An arginine sits at the end of a largely hydrophobic strand, the only positively charged side chain in a site that also takes in a neighboring helix. The site belongs to the target, a DUF6950 domain-containing protein from Bradyrhizobium, and the binder is a nanobody. All structures and binding outcomes here are computed, and none is measured.

Target sequence: MIRLSDYLARVSDRAFAYGGLDCCTFMADWLVGRGFADPMADRRGCYASRGEYEAQMQEEGGIVRSCSRRFRAIGLVGRVKDARAGDVCLVRVPVLMGDGATALGATGAICVSGLLRAVVTPDAGLVLARLPVVCAWGLPDA

Starting nanobody: QVQLVESGGGLVQAEGSLRLSCLVSGDTSGLYLIGWYRQAPGKQREFVARIIGDDNLNYADSVRGRFTISKDNSKKTLYLQMGSLQPEDTAVYYCRLNELGAYWGQGTQVTVSS

Predicted complex (target, then binder):
């Protein structure tokens, strides 16, 4: 079972690529390293561009609905407050729209500590920042 | 707008020491993924050391045990204490901050003479 500190160190040197290291594979690879079933087993190798990613995400009803279904199916439970270190989550980040405007969107992340989230971005790869959580999923209480 | 300015480079004899500093200015959420890279003449830029969060420290194998990375969040400054310097450490050293964009400094030259 991988530790979060070791996982983040391994990701620090990787570049962003849809279908390679992206917001979804970042969360899924973490969960697999923790011993969970792969929440995106059916999607690996099935997209390689932003457009393909967005089409598949829209097909599933958007990232919030897709993540909720997939994470619950592997035994995680949702949290509205009190996200814990190691939880997978969705955070709000600025995204560049097709018309050049900036809007707030949701992207996958991992909770590190307190309000600190780890997220992978197209331009910088791994980033740690204090970001508001839209929703989070983690292990059920014992 | 974020700017990174390195300082502390210079000429030093082998087995000597230097301390590099990187001052971060502008609007940033914090120094939560910040590190040092270096580029020797004719070579690709390579990783030296980084801090993830506040206490997850990573070093390239070539500098482990000789270099110590640290930061001061209140001064928005990253440090690299370099000891047991060898001529192979000669390079321009760059500070990098990963935020919702990648930011680089201009670099500071370190030259290690035999």
């Amino acid at each position: 079972m991988i530790r979060l500190s070791d996982y983040l160190a391994r990701v620090s040197d990787r570049a962003f690529a849809y279908g390679g290291l992206d917001c979804c594979t970042f969360m899924a690879d973490w969960l697999v390293g923790r011993g969970f079933a792969d929440p995106m087993a059916d999607r690996r190798g099935c997209y390689a561009s932003r457009g393909e990613y967005e089409a598949q995400m829209q097909e599933e009803g958007g990232i919030v609905r897709s993540c909720s279904r997939r994470f619950r199916a592997i035994g995680l439970v949702g949290r509205v407050k009190d996200a814990r270190a190691g939880d997978v989550c969705l955070v709000r980040v600025p995204v560049l729209m097709g018309d050049g405007a900036t809007a707030l969107g949701a992207t996958g992340a991992i909770c590190v500590s307190g309000l600190l989230r780890a997220v992978v971005t197209p331009d910088a790869g791994l980033v740690l920042a204090r970001l508001p959580v839209v929703c989070a999923w983690g292990l059920p209480d014992a | 707008q974020v700017q990174l300015v390195e300082s502390g480079g210079g000429l030093v004899q082998a087995e000597g020491s230097l301390r590099l500093s990187c001052l971060v200015s502008g609007d940033t959420s914090g120094l939560y993924l910040i590190g040092w890279y270096r580029q020797a003449p004719g070579k690709q830029r390579e990783f030296v050391a980084r801090i993830i969060g506040d206490d997850n420290l990573n070093y390239a194998d070539s500098v482990r045990g000789r270099f110590t990375i640290s930061k001061d969040n209140s001064k928005k400054t990253l440090y690299l204490q370099m000891g047991s310097l060898q001529p192979e450490d000669t390079a321009v050293y760059y500070c990098r901050l990963n935020e919702l964009g990648a930011y680089w400094g201009q670099g500071t030259q370190v030259t290690v003479s035999s």

Numbering runs sequentially along each chain, without an antibody scheme. At the start, the binder's CDR1 loop lies against the strand bearing that arginine, Arg130, while CDR2 meets the target's helix and CDR3 reaches target Ala124 and Leu126. Each mutant is made from the working design, the best so far, and compared with it.

## Positions 32 and 101

What happens with Y32I in CDR1 and G101V in CDR3?

Predicted binding is much weaker. Binder Tyr32 rests against target Leu116, Leu128 and Arg130 and hydrogen-bonds to the arginine, while Gly101 only grazes target Ala124. The mutant cannot be placed reliably, so either the lost ring or the added bulk could be responsible.

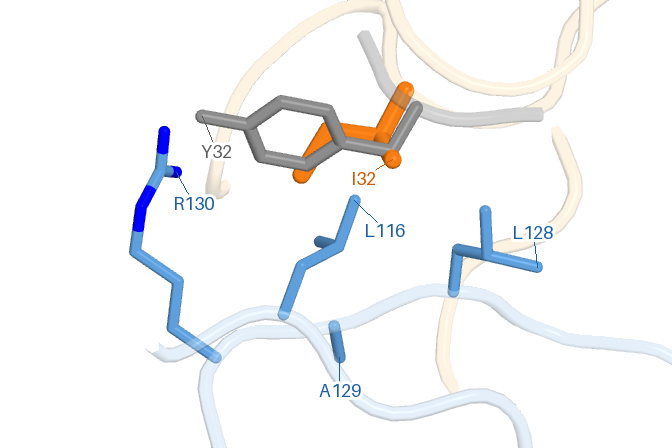
Y32I, with the old side chain gray, the new one orange, and target Leu116, Leu128, Ala129 and Arg130 blue. Only one of the repeated predictions is pictured each time, with dashes for its possible hydrogen bonds; some don't hold up in repeat predictions, and the text doesn't count them.

## Position 29

What does S29D do in CDR1?

Predicted affinity increases. Binder Ser29 hydrogen-bonds to target Arg130 through its backbone. Aspartate keeps that bond, adds one to the arginine's backbone and forms a salt bridge with its side chain. These polar additions plausibly help in this setting, and the mutant becomes the working design.

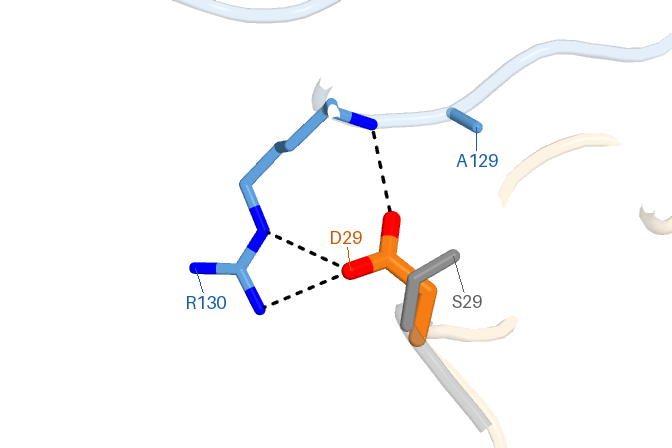
S29D beside target Ala129 and Arg130.

## Position 99

How does E99S in CDR3 fare?

It scores about level with the working design and is not kept. Binder Glu99 only brushes target Ala124 and Val127, and serine brushes just the valine, suggesting little is at stake here. Elsewhere, binder Asp29 gains contact with target Ala129.

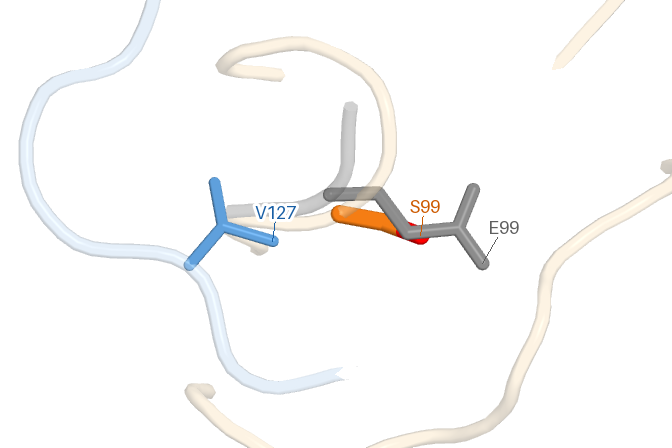
E99S near target Val127.

## Positions 29 and 52

What comes of pairing D29E in CDR1 with I52G in CDR2?

The predicted effect is strongly negative, and no dependable complex emerges. Glutamate lengthens the side chain paired with target Arg130, while glycine removes the one lying against target Leu8, Ala9 and Leu128. A hydrophobic gap is a plausible cost, but the substitutions are not separated.

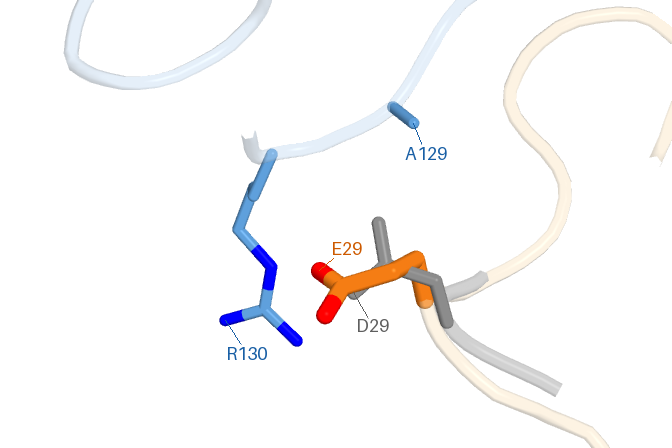
D29E laid onto the earlier design's pose, by target Ala129 and Arg130.

## Positions 31 and 58

How do L31F in CDR1 and N58H in CDR2 affect the design?

The mutant scores far below the working design. Neither residue at binder position 31 touches the target steadily, and His58 settles against target Ala9, which asparagine hardly reaches. Binder Asp29 loses its bond to the backbone of target Arg130, but the contacts do not readily explain so large a drop.

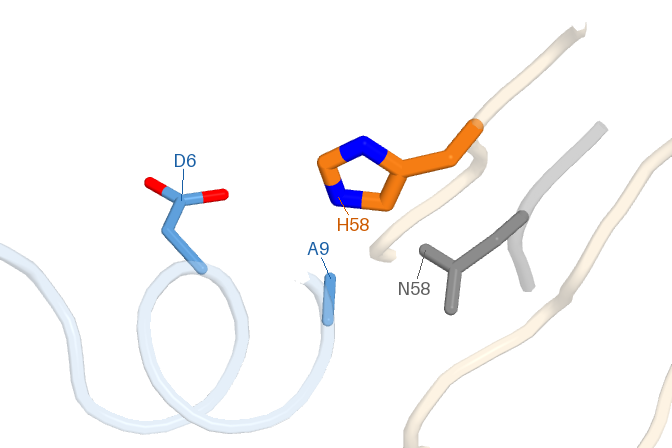
N58H beside target Asp6 and Ala9.

## Positions 33 and 52

What follows from L33H in CDR1 with I52L in CDR2?

This mutant is expected to be a stronger binder, and both substitutions are carried forward. Binder His33 keeps leucine's contact with target Leu126, reaches target Ser12 and hydrogen-bonds to the Leu126 backbone, which a leucine side chain cannot do. Binder Leu52 still spans target Leu8 and Leu128, trading Ala9 for Ser12, and binder Asp29 gains contact with target Ala129. Either substitution, or both, could supply the gain.

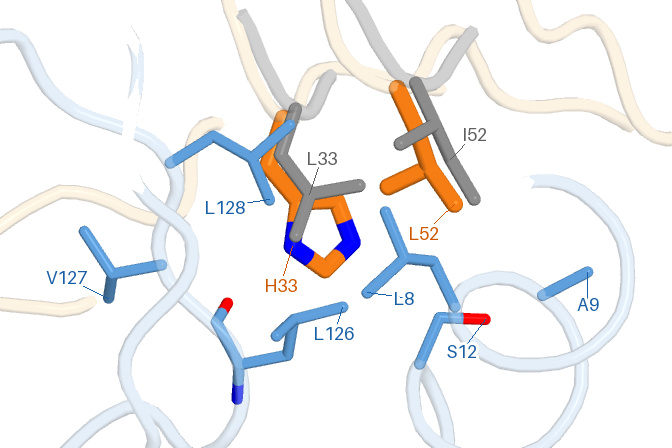
I52L and L33H among target Leu8, Ala9, Ser12, Leu126 and Leu128.

## Position 29

What is the effect of D29L in CDR1?

Predicted affinity is essentially unchanged, and Asp29 stays. Leucine keeps the contact with target Ala129 but gives up the hydrogen bonds and salt bridge to target Arg130. The charge pair therefore seems dispensable in this design, perhaps because nonpolar packing compensates.

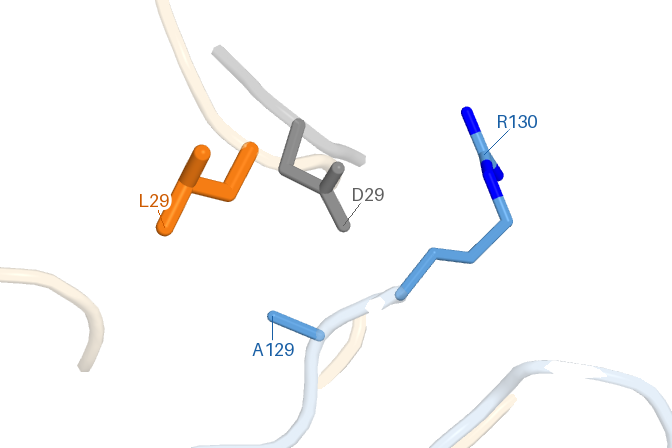
D29L next to target Ala129 and Arg130.

## Positions 52 and 56

How does CDR2 respond to L52V with N56Y?

Predicted affinity decreases sharply. The shorter Val52 keeps target Leu128 but loses Leu8 and Ser12 on the helix. Binder Tyr56 lies against target Ser5 and Leu8, without asparagine's bond to the Ser5 backbone, and binder Arg50 loses a hydrogen bond to target Ser12. Together these changes suggest a poorer fit to the helix.

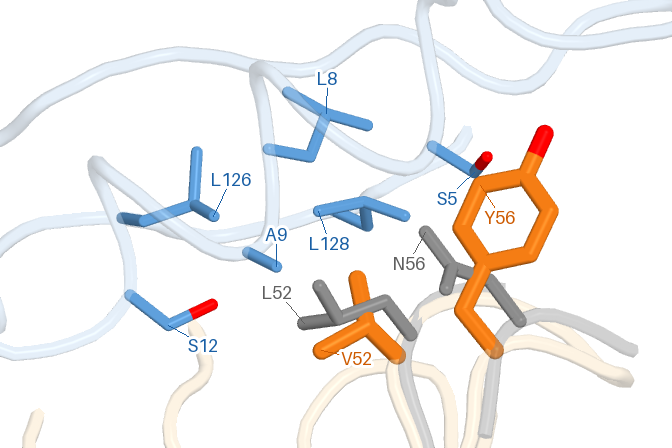
L52V and N56Y with target Ser5, Leu8, Ser12 and Leu128.

## Positions 33 and 53

What about H33R in CDR1 with G53S in CDR2?

The mutant is expected to be a far weaker binder, and its placement is uncertain. A long, charged arginine replaces the histidine fitted against target Ser12 and Leu126, while serine adds a side chain where glycine skims target Leu116 and Leu128. Crowding at either position is possible.

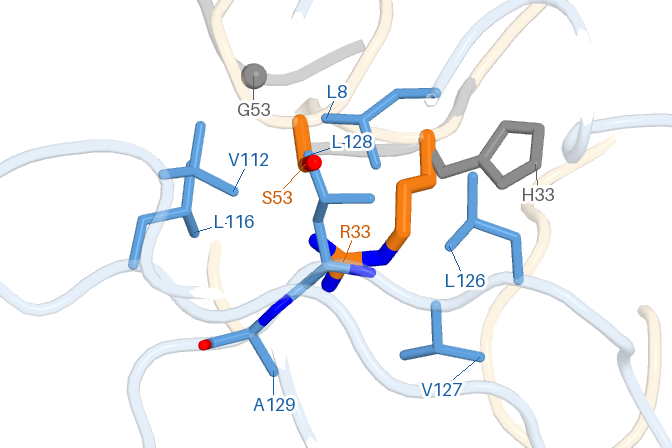
H33R and G53S laid onto the earlier design's pose, near target Leu116, Leu126 and Leu128.

## Positions 96 and 102

What do R96T and A102V do in CDR3?

The predicted effect is roughly neutral, and neither is kept. Threonine drops arginine's faint contact with target Ala124, while valine rests on that residue as alanine does. Binder Leu52 also picks up target Leu126, with no evident net benefit.

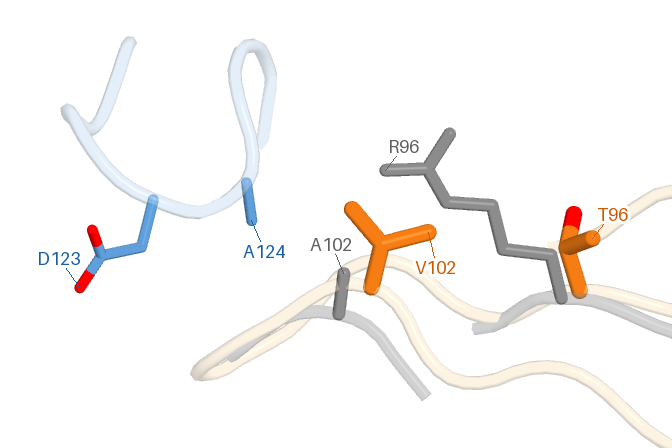
A102V and R96T by target Asp123 and Ala124.

## Positions 32 and 56

How does Y32I in CDR1 fare alongside N56F in CDR2?

Predicted binding is far weaker, with no trustworthy arrangement of the two proteins. The binder loses the ring covering target Leu116 and Leu128, and phenylalanine cannot replace asparagine's hydrogen bond to the backbone of target Ser5. Y32I again has a partner, so its own share is unknown.

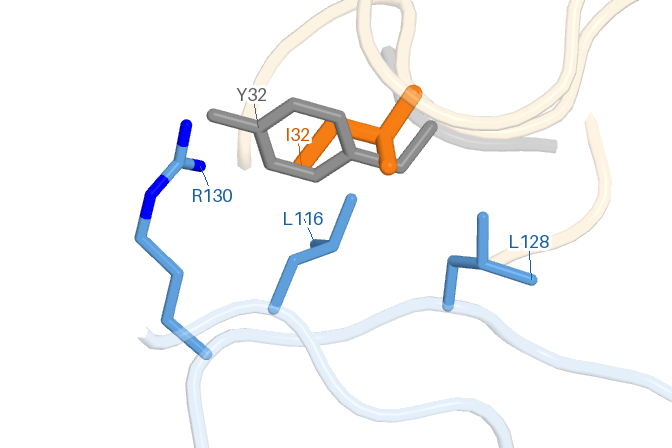
Y32I against target Leu116, Leu128 and Arg130.

## Position 56

What does N56H in CDR2 do by itself?

It scores far below the working design. Histidine preserves both the packing against target Ser5 and the bond to its backbone. However, target Ser12 loses its hydrogen bond with binder Arg50 and its contact with binder Leu52. The larger ring may unsettle the rest of CDR2 along the helix.

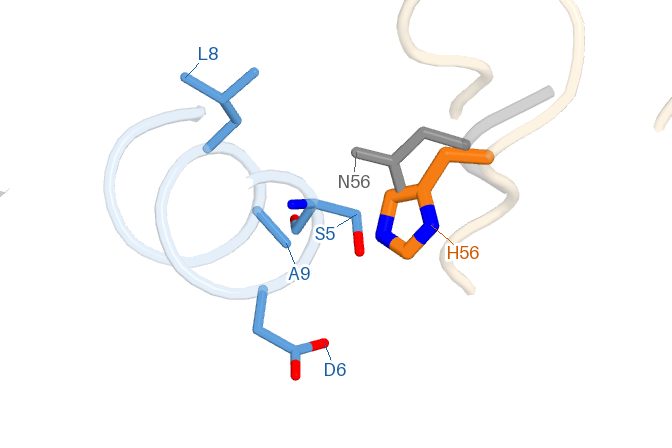
N56H beside target Ser5, Asp6, Leu8 and Ala9.

## Positions 29 and 52

What results from D29T in CDR1 with L52K in CDR2?

Predicted affinity decreases greatly, and the mutant has no reliable position on the target. Threonine cannot form the salt bridge to target Arg130, and lysine brings charge to the spot between target Leu8 and Leu128. Since D29L is tolerated, lysine is the likelier cause, though it is not tested alone.

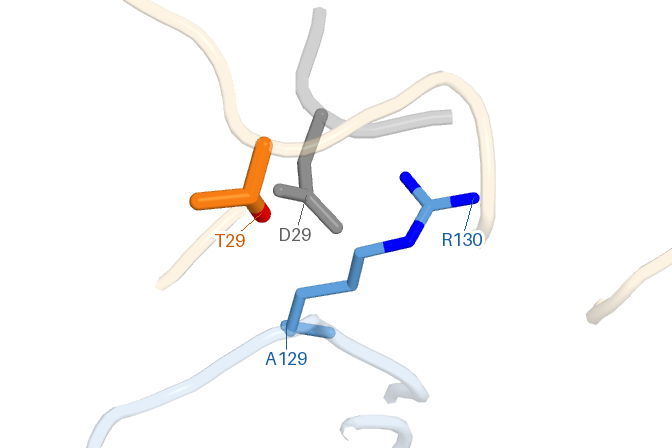
D29T near target Ala129 and Arg130.

## Positions 32 and 33

How does CDR1 respond to Y32L with H33I?

The predicted effect is heavily negative, leaving the bound structure unresolved. Both binder rings go, Tyr32 from target Leu116 and Leu128, and His33 from target Ser12 and Leu126. Isoleucine also lacks a hydrogen-bonding side chain. Hydrophobic character alone is apparently insufficient for this pair.

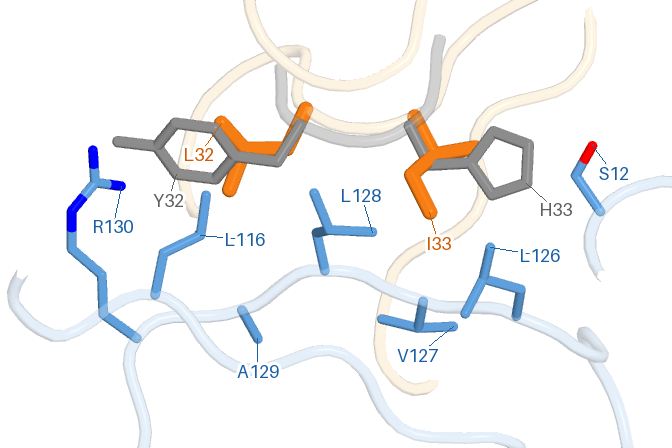
H33I and Y32L with target Ser12, Leu116, Leu126 and Leu128.

## Position 52

What happens with L52T alone in CDR2?

Predicted binding is much weaker. Threonine leaves leucine's place against target Leu8, Ser12 and Leu128 and meets Ser5 as the binder shifts. Binder Asp29 loses its hydrogen bonds to target Arg130 and moves from target Ala129 to Leu116, while binder Asp27 and Thr28 engage the arginine. These new contacts apparently cannot replace a hydrophobic link between helix and strand.

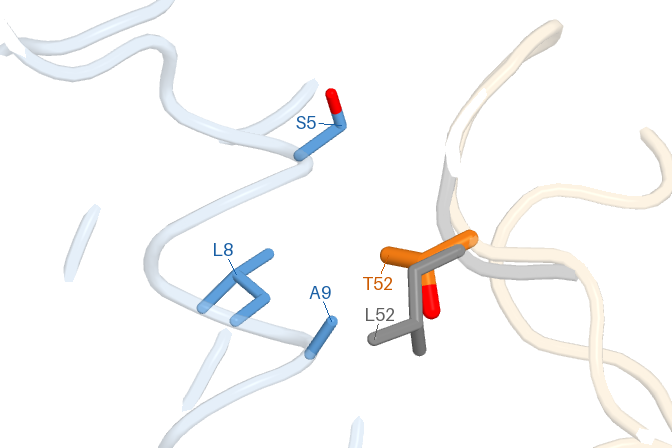
L52T with the old binder laid onto the new pose, by target Ser5, Leu8 and Ala9.

## Positions 28 and 100

What comes of T28V in CDR1 with L100F in CDR3?

Predicted affinity increases, and both substitutions enter the working design. Binder Leu100 only skims target Pro94, Thr121 and Val127, whereas phenylalanine settles onto target Val119, Thr121, Val127, Ala129 and Leu131. Binder position 28 makes no lasting contact before or after. A broad ring on this mostly nonpolar patch is a plausible explanation, although no mutant isolates it.

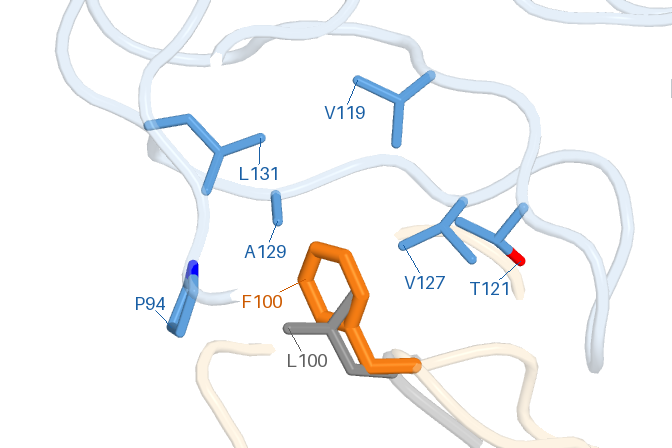
L100F among target Pro94, Val119, Thr121, Val127, Ala129 and Leu131.

## Positions 52 and 53

How do L52Y and G53A in CDR2 fare?

The mutant is expected to be a much weaker binder. Tyr52 keeps target Leu8 and Ala9 and hydrogen-bonds to the backbone of target Ser5 and Ala9, but loses Ser12 and Leu128. Binder Ala53, like glycine, scarcely meets the target. Binder Tyr32 and Asn98 gain hydrogen bonds, while Asp29, Arg50 and Asn56 lose them, suggesting that the added bulk disturbs the wider fit.

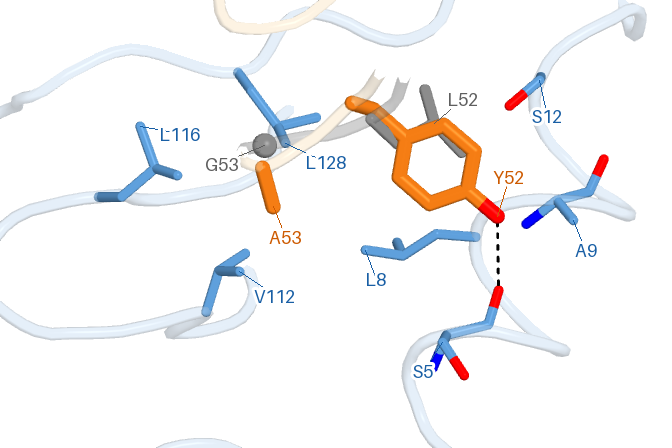
L52Y and G53A near target Ser5, Leu8, Ala9, Leu116 and Leu128.

## What the target wants

The best design carries T28V, S29D, L33H, I52L and L100F, and its predicted binding is far stronger than the starting nanobody's, with a confidently modelled interface.

Final sequence: QVQLVESGGGLVQAEGSLRLSCLVSGDVDGLYHIGWYRQAPGKQREFVARILGDDNLNYADSVRGRFTISKDNSKKTLYLQMGSLQPEDTAVYYCRLNEFGAYWGQGTQVTVSS

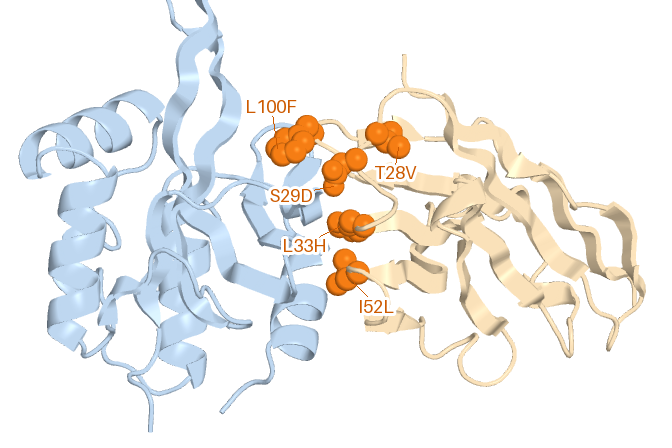
The final complex, with the target pale blue, the binder pale orange and side chains that differ from the start as orange spheres.

Along the target's strands, the predictions favor binder rings: Tyr32 over Leu116 and Leu128, His33 bonded to the Leu126 backbone, and Phe100 on the patch around Val127. Between helix and strand, they favor a medium-sized hydrophobic residue such as binder Leu52. On the helix, they favor a compact Asn56 at target Ser5, with the unvaried binder Arg50 engaging target Ser12 and nearby Asp13. Binder Asp29 suits target Arg130, though leucine does about as well, and binder Asn98 and Ala102 complete the interface at target Ala124.

The predictions argue most directly against threonine at binder position 52 and histidine at 56. Paired substitutions also caution against small, charged or aromatic residues at 52, larger rings at 56, replacing the rings at 32 and 33, and enlarging Gly53.